# Side-chain replacements in an antibody Fv against citrate lyase acyl carrier protein

The target was citrate lyase acyl carrier protein from Eubacteriales: MRMTGHAGFDKPQDCSVTVTLRDAGGVEIFLQSKQEKLFGGAIRSCAESCLEELGVENALVEIQDYGCLDFAIRARLKTAVRRARGAEHG

The starting Fv, with its heavy (HC) and light (LC) chains each numbered sequentially, was: VH: QVQLQESGPGLVKPSQTLSLTCSFSGFSLSSSVYILGWIRQPSGKGLEWLAYIDWEGETAYNPSLKSRLTISKDTSKNQVSLKITSVTAADTAVYFCARRISIRFDYWGQGTLVTVSS VL: DIQMTQSTSSLSASVGDRVTITCRASQRINNSLAWYQQKPGKAVKLLIYYAKRLESGVPSRFSGSGSGTDYTLTISSLQQEDFATYFCQQHHGDTFTFGQGTKLEIK

All structures and binding effects were computed rather than measured, and the predictions may be mistaken.

## Step 1: HC W55R / LC S32D

Predicted binding was greatly reduced by HC W55R / LC S32D. HC Trp55 had only grazed target Arg83, whereas LC Ser32 had lain against target Gln32 and hydrogen-bonded to it. The variant could not be placed reliably on the target, so neither new charge could be singled out, and the starting design remained the incumbent.

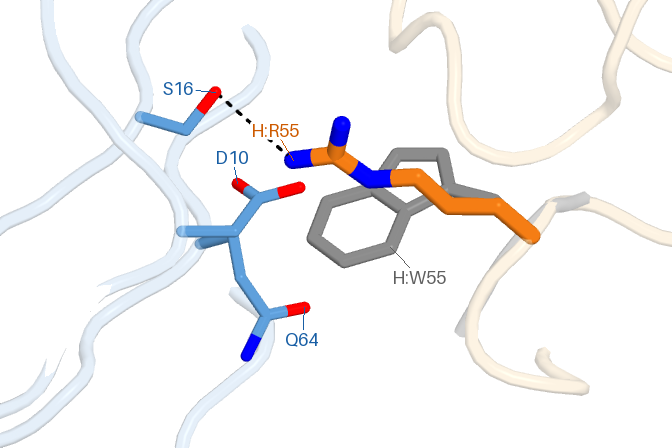
HC W55R near target Asp10, Ser16 and Gln64, with the old binder overlaid on the new pose (old side chain gray, new one orange, target residues blue). Here and below, any dashes link polar atoms that lie close in one sampled model; the description keeps to bonds found in a majority of the models.

## Step 2: HC E56D/S102G

HC E56D/S102G was predicted to bind far worse and was dropped. HC Glu56 had rested against target Phe9, and HC Ser102 had hydrogen-bonded to target Glu62. Aspartate has a shorter reach and glycine lacks a hydroxyl, so both contacts may have suffered, although the new complex was too uncertain to show this.

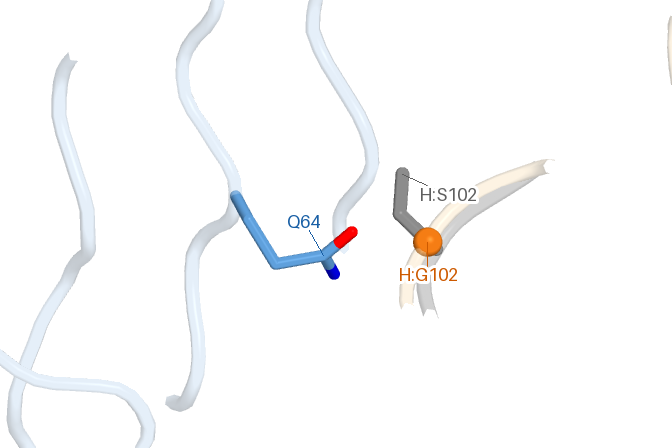
HC S102G and target Gln64, with the old binder superposed on the new pose.

## Step 3: LC N30D/D94R

The pair LC N30D/D94R underperformed severely in silico, leaving the incumbent in place. LC Asn30 had hydrogen-bonded to the target's Glu36 and Ser33 backbone, while LC Asp94 had no consistent partner. A carboxylate facing Glu36 would plausibly be repelled, but no dependable arrangement emerged to test that inference.

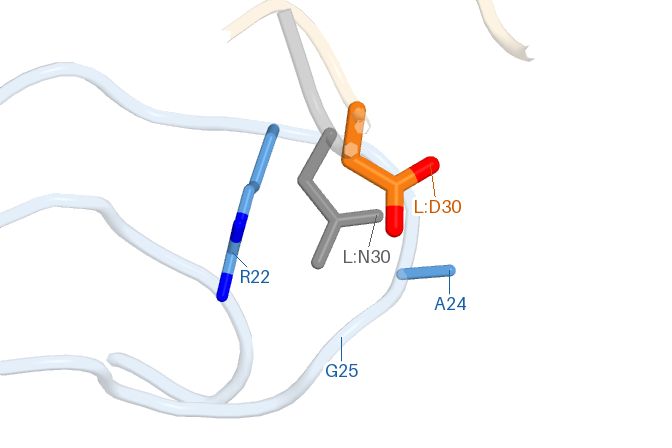
LC N30D with target Arg22, Ala24 and Gly25, the old binder overlaid on the new pose.

## Step 4: HC R100N / LC S32V

HC R100N / LC S32V was predicted to weaken binding sharply and was set aside. Neutral asparagine could not reproduce the salt bridge from HC Arg100 to target Asp10, nor could valine supply the hydrogen bond from LC Ser32 to target Gln32. Either loss may have mattered, since the variant's position on the target was unresolved.

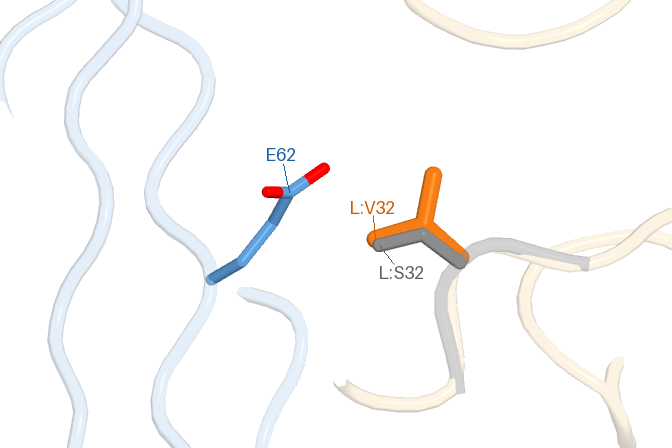
LC S32V and target Glu62, with the old binder aligned to the new pose.

## Step 5: HC S32L/S102H

With HC S32L/S102H, predicted binding was essentially unchanged, and the incumbent stood. HC Ser32 had skimmed target His6 and Arg83, and leucine there made a backbone hydrogen bond to His6. HC His102 lay across target Ser16, Thr18 and Glu62, exchanging serine's hydrogen bond to Glu62 for one to Thr18. Lost packing elsewhere, against target Gly5 and Phe9, may have offset any gain.

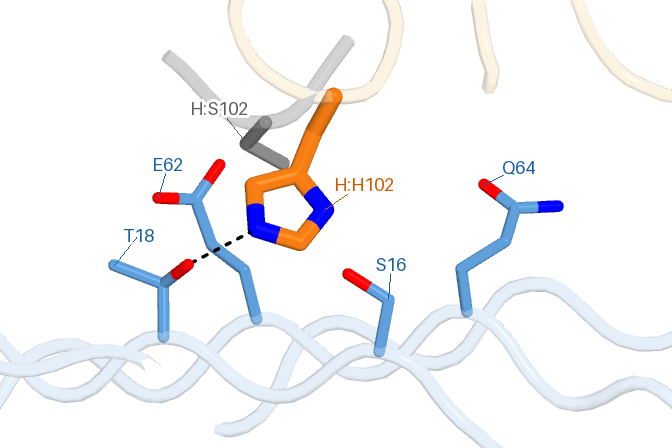
HC S102H among target Ser16, Thr18, Glu62 and Gln64.

## Step 6: HC E56Y / LC D94L

HC E56Y / LC D94L improved predicted binding and became the incumbent. Where HC Glu56 had touched target Phe9, tyrosine leaned on target Arg83 and hydrogen-bonded to it. LC Leu94, succeeding an unengaged aspartate, settled against the target's loop residues Asp10, Lys11, Pro12 and Tyr66. Added packing or less negative charge near Asp10 could have helped, but the replacements were not tested separately.

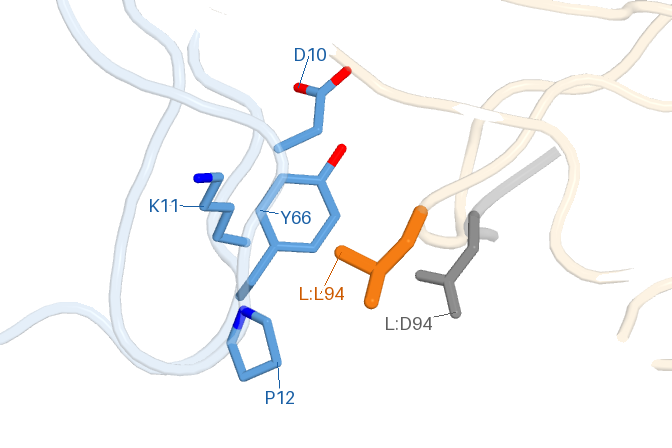
LC D94L beside target Asp10, Lys11, Pro12 and Tyr66.

## Step 7: HC D54L/R100Y

Predicted binding was much reduced with HC D54L/R100Y, which was discarded. HC Asp54 had made only glancing contact with target Phe9, but HC Arg100 had paired with target Asp10. No trustworthy complex resulted. As in step 4, losing that salt bridge was a likely cause, though again a second replacement clouded the reading.

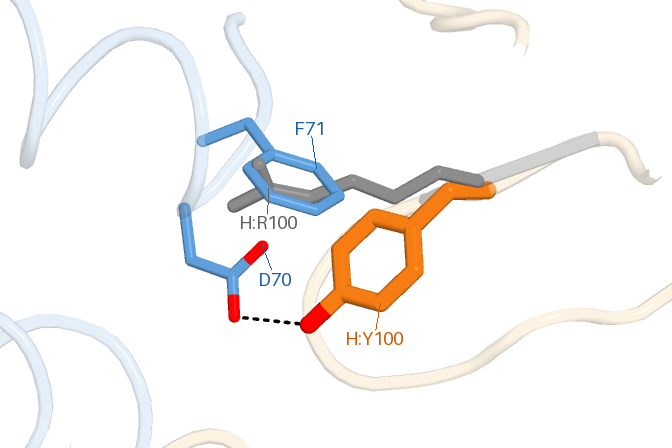
HC R100Y with target Asp70 and Phe71, the old binder superposed on the new pose.

## Step 8: LC S32G

On its own, LC S32G outperformed the incumbent in silico and was carried forward. LC Ser32 by then only brushed target Gln32, whereas glycine formed a backbone hydrogen bond to it. Elsewhere, HC Ser32 and Val33 gained contacts with target His6. Removing the side chain perhaps let the loop sit more closely against the target's strand.

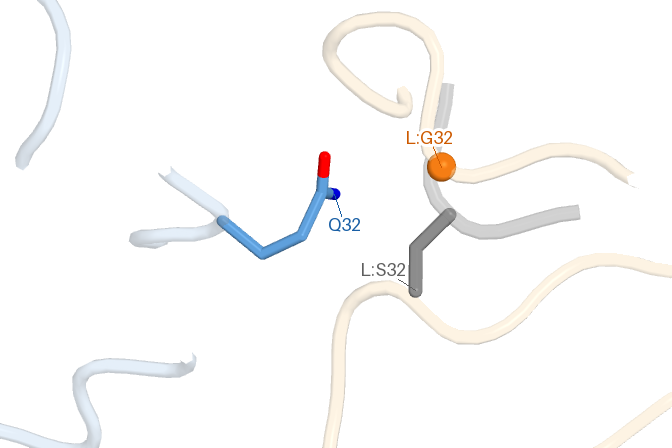
LC S32G next to target Gln32.

## Step 9: LC H91K/H92F

LC H91K/H92F was predicted to strengthen binding, and both replacements were kept. LC Lys91 preserved histidine's hydrogen bond to target Tyr66 and added a salt bridge to target Asp10, giving that carboxylate another positive partner alongside HC Arg100. LC His92 had hydrogen-bonded to target Gln32 and touched Lys34; phenylalanine instead spread along target Gln32, Ser33 and Lys34. Some HC contacts with target His6 lapsed.

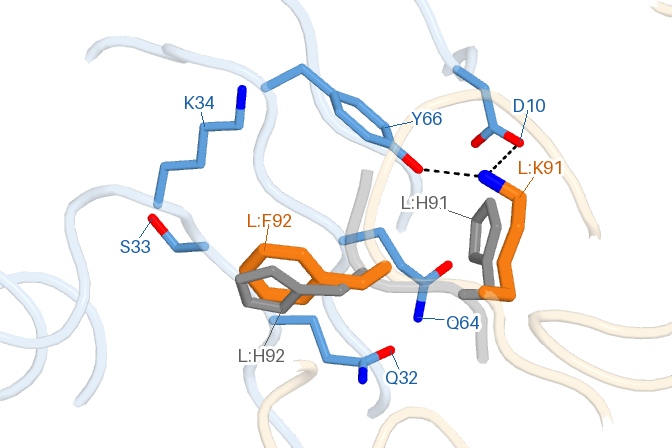
LC H91K/H92F with target Asp10, Gln32, Ser33, Lys34, Gln64 and Tyr66.

## Step 10: LC G32A/R53Y

The variant LC G32A/R53Y was predicted to bind worse and was not retained. LC Tyr53 stayed against target Phe30 and removed a like charge near target Arg22, but traded arginine's salt bridge with target Glu28 for a hydrogen bond. LC Ala32 pressed on target Gln32, which glycine now scarcely met, and LC Asn30 lost its backbone hydrogen bond to that residue. Either crowding or the missing ion pair could have been responsible.

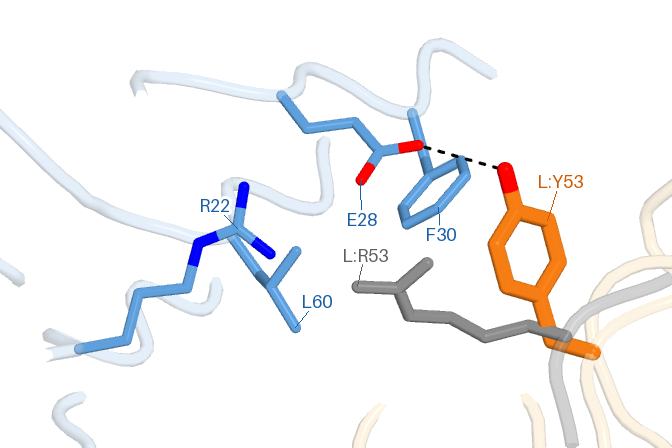
LC R53Y among target Arg22, Glu28, Phe30 and Leu60.

## Step 11: HC S102L / LC F92Y

HC S102L / LC F92Y underperformed by a wide margin in silico and was rejected. HC Leu102 covered target Ser16, Thr18, Glu62 and Gln64 but forfeited serine's hydrogen bonds to the last two. Since histidine had been tolerated there, unsatisfied polar groups seemed a likelier problem than bulk. LC Tyr92 also lost phenylalanine's contact with target Gln32, while HC Ile103 and LC Tyr50 lost theirs with target Gln64.

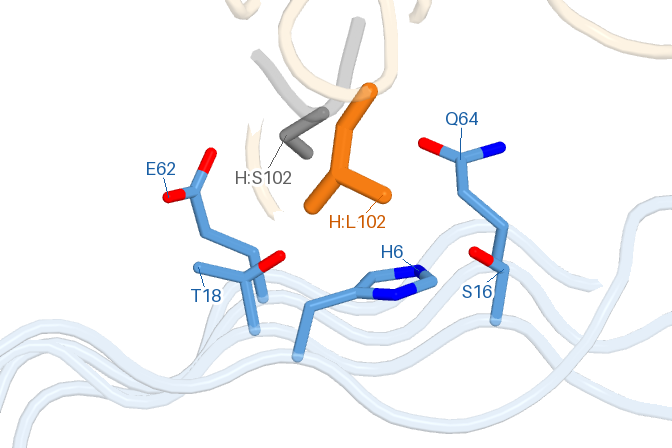
HC S102L with target His6, Ser16, Thr18, Glu62 and Gln64.

## Step 12: LC K91L

The single replacement LC K91L reduced predicted binding, so lysine stayed. Leucine merely grazed target Gln32, giving up both the salt bridge to target Asp10 and the hydrogen bond to target Tyr66. Renewed HC contacts with target His6 evidently did not compensate, suggesting that lysine's polar interactions contributed in their own right.

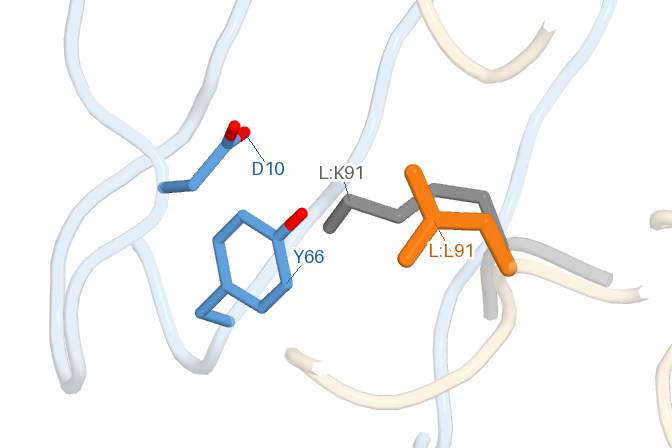
LC K91L near target Asp10 and Tyr66.

## Step 13: HC I103Q / LC F92L

HC I103Q / LC F92L performed about as well as the incumbent in silico and did not displace it. HC Gln103 kept isoleucine's contact with target Gln64, added a hydrogen bond to it and reached target Gln32. LC Leu92 covered the same residues as phenylalanine and made a backbone hydrogen bond to Gln64. HC Ser102 and LC Tyr50 lost their bonds to that glutamine, which appeared mainly to have changed partners.

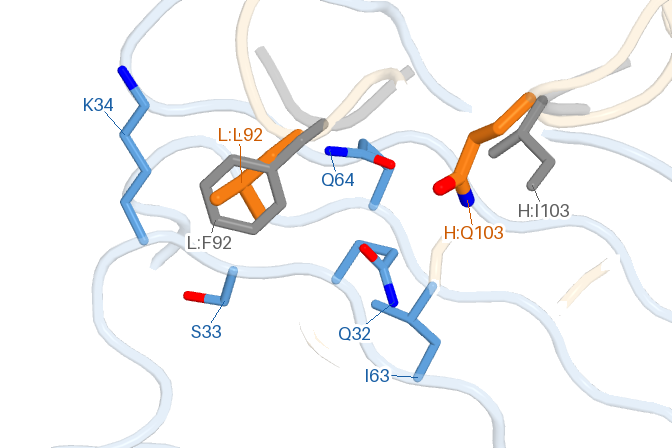
HC I103Q / LC F92L with target Gln32, Ser33, Lys34, Ile63 and Gln64.

## Step 14: LC G93D/L94G

Predicted binding was roughly unchanged by LC G93D/L94G, and the incumbent was retained. LC Asp93, like the glycine before it, stayed at the fringe of target Tyr66, and it also skimmed target Lys34. LC Gly94 surrendered nearly all of leucine's packing. The contacts did not explain why this cost so little, which cautioned against crediting that packing for step 6.

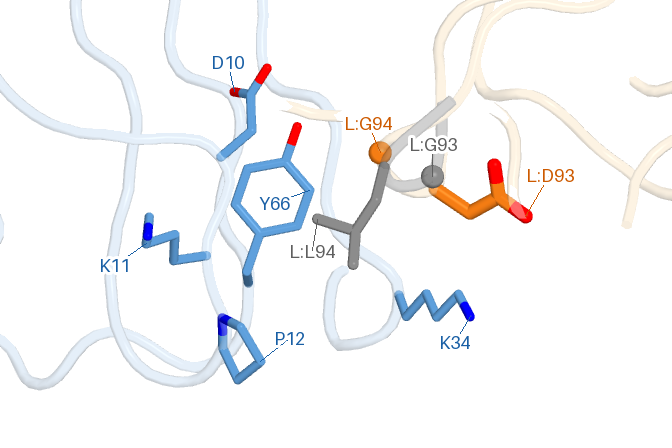
LC G93D/L94G with target Asp10, Lys11, Pro12, Lys34 and Tyr66.

## Step 15: HC Y56W

HC Y56W was predicted to bind about equally well, and tyrosine was kept. In the incumbent, HC Tyr56 lay against target Phe9 rather than Arg83, and tryptophan did likewise. Neither the larger ring nor regained HC contacts with target His6 brought an evident advantage.

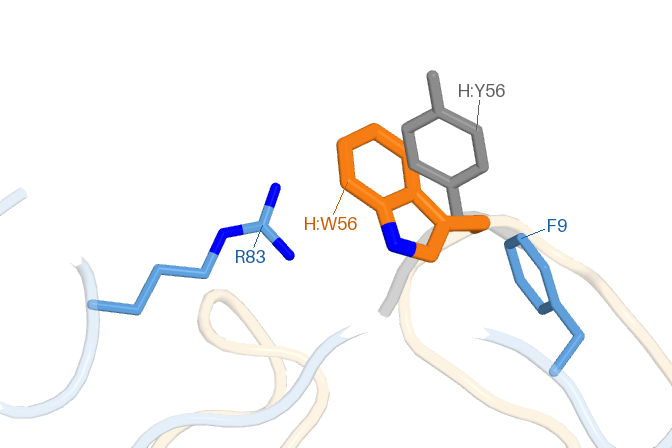
HC Y56W with target Phe9 and Arg83.

## The resulting design

The overall best design came from step 9 and carried HC E56Y and LC S32G/H91K/H92F/D94L. It was predicted to bind far better than the start, with a confidently modelled interface.

Its sequence was: VH: QVQLQESGPGLVKPSQTLSLTCSFSGFSLSSSVYILGWIRQPSGKGLEWLAYIDWYGETAYNPSLKSRLTISKDTSKNQVSLKITSVTAADTAVYFCARRISIRFDYWGQGTLVTVSS VL: DIQMTQSTSSLSASVGDRVTITCRASQRINNGLAWYQQKPGKAVKLLIYYAKRLESGVPSRFSGSGSGTDYTLTISSLQQEDFATYFCQQKFGLTFTFGQGTKLEIK

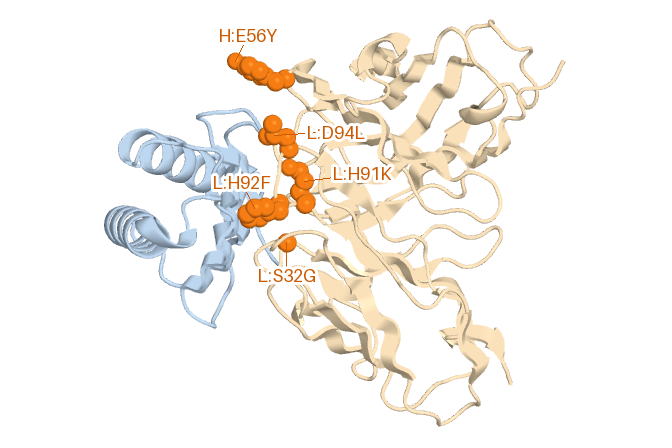
The whole final complex, with the target pale blue, the binder pale orange and side chains that differ from the start as orange spheres.

## What the predictions favored

The predictions favored positive side chains facing the target's carboxylates: HC Arg100 and LC Lys91 at Asp10, HC Arg104 at Glu62 and LC Arg53 at Glu28. Of these, only Lys91 was tested alone. Arg104 was never varied, nor were HC Glu58, which paired with target Lys11, or the hydrogen-bonding HC Tyr52 and LC Tyr50.

Around these charges, the better-ranked designs had hydrogen-bond donors at HC 102 and LC 30, glycine at LC 32, an aromatic ring at HC 56, and phenylalanine or leucine at LC 92 along target Gln32 to Lys34. HC 103, LC 93 and LC 94 appeared more permissive.

The changes to avoid, inferred mostly from paired replacements, were removing positive charge near target Asp10 or Glu28, placing an acid at LC 30 or LC 32, and leaving HC 102 without a side chain able to hydrogen-bond.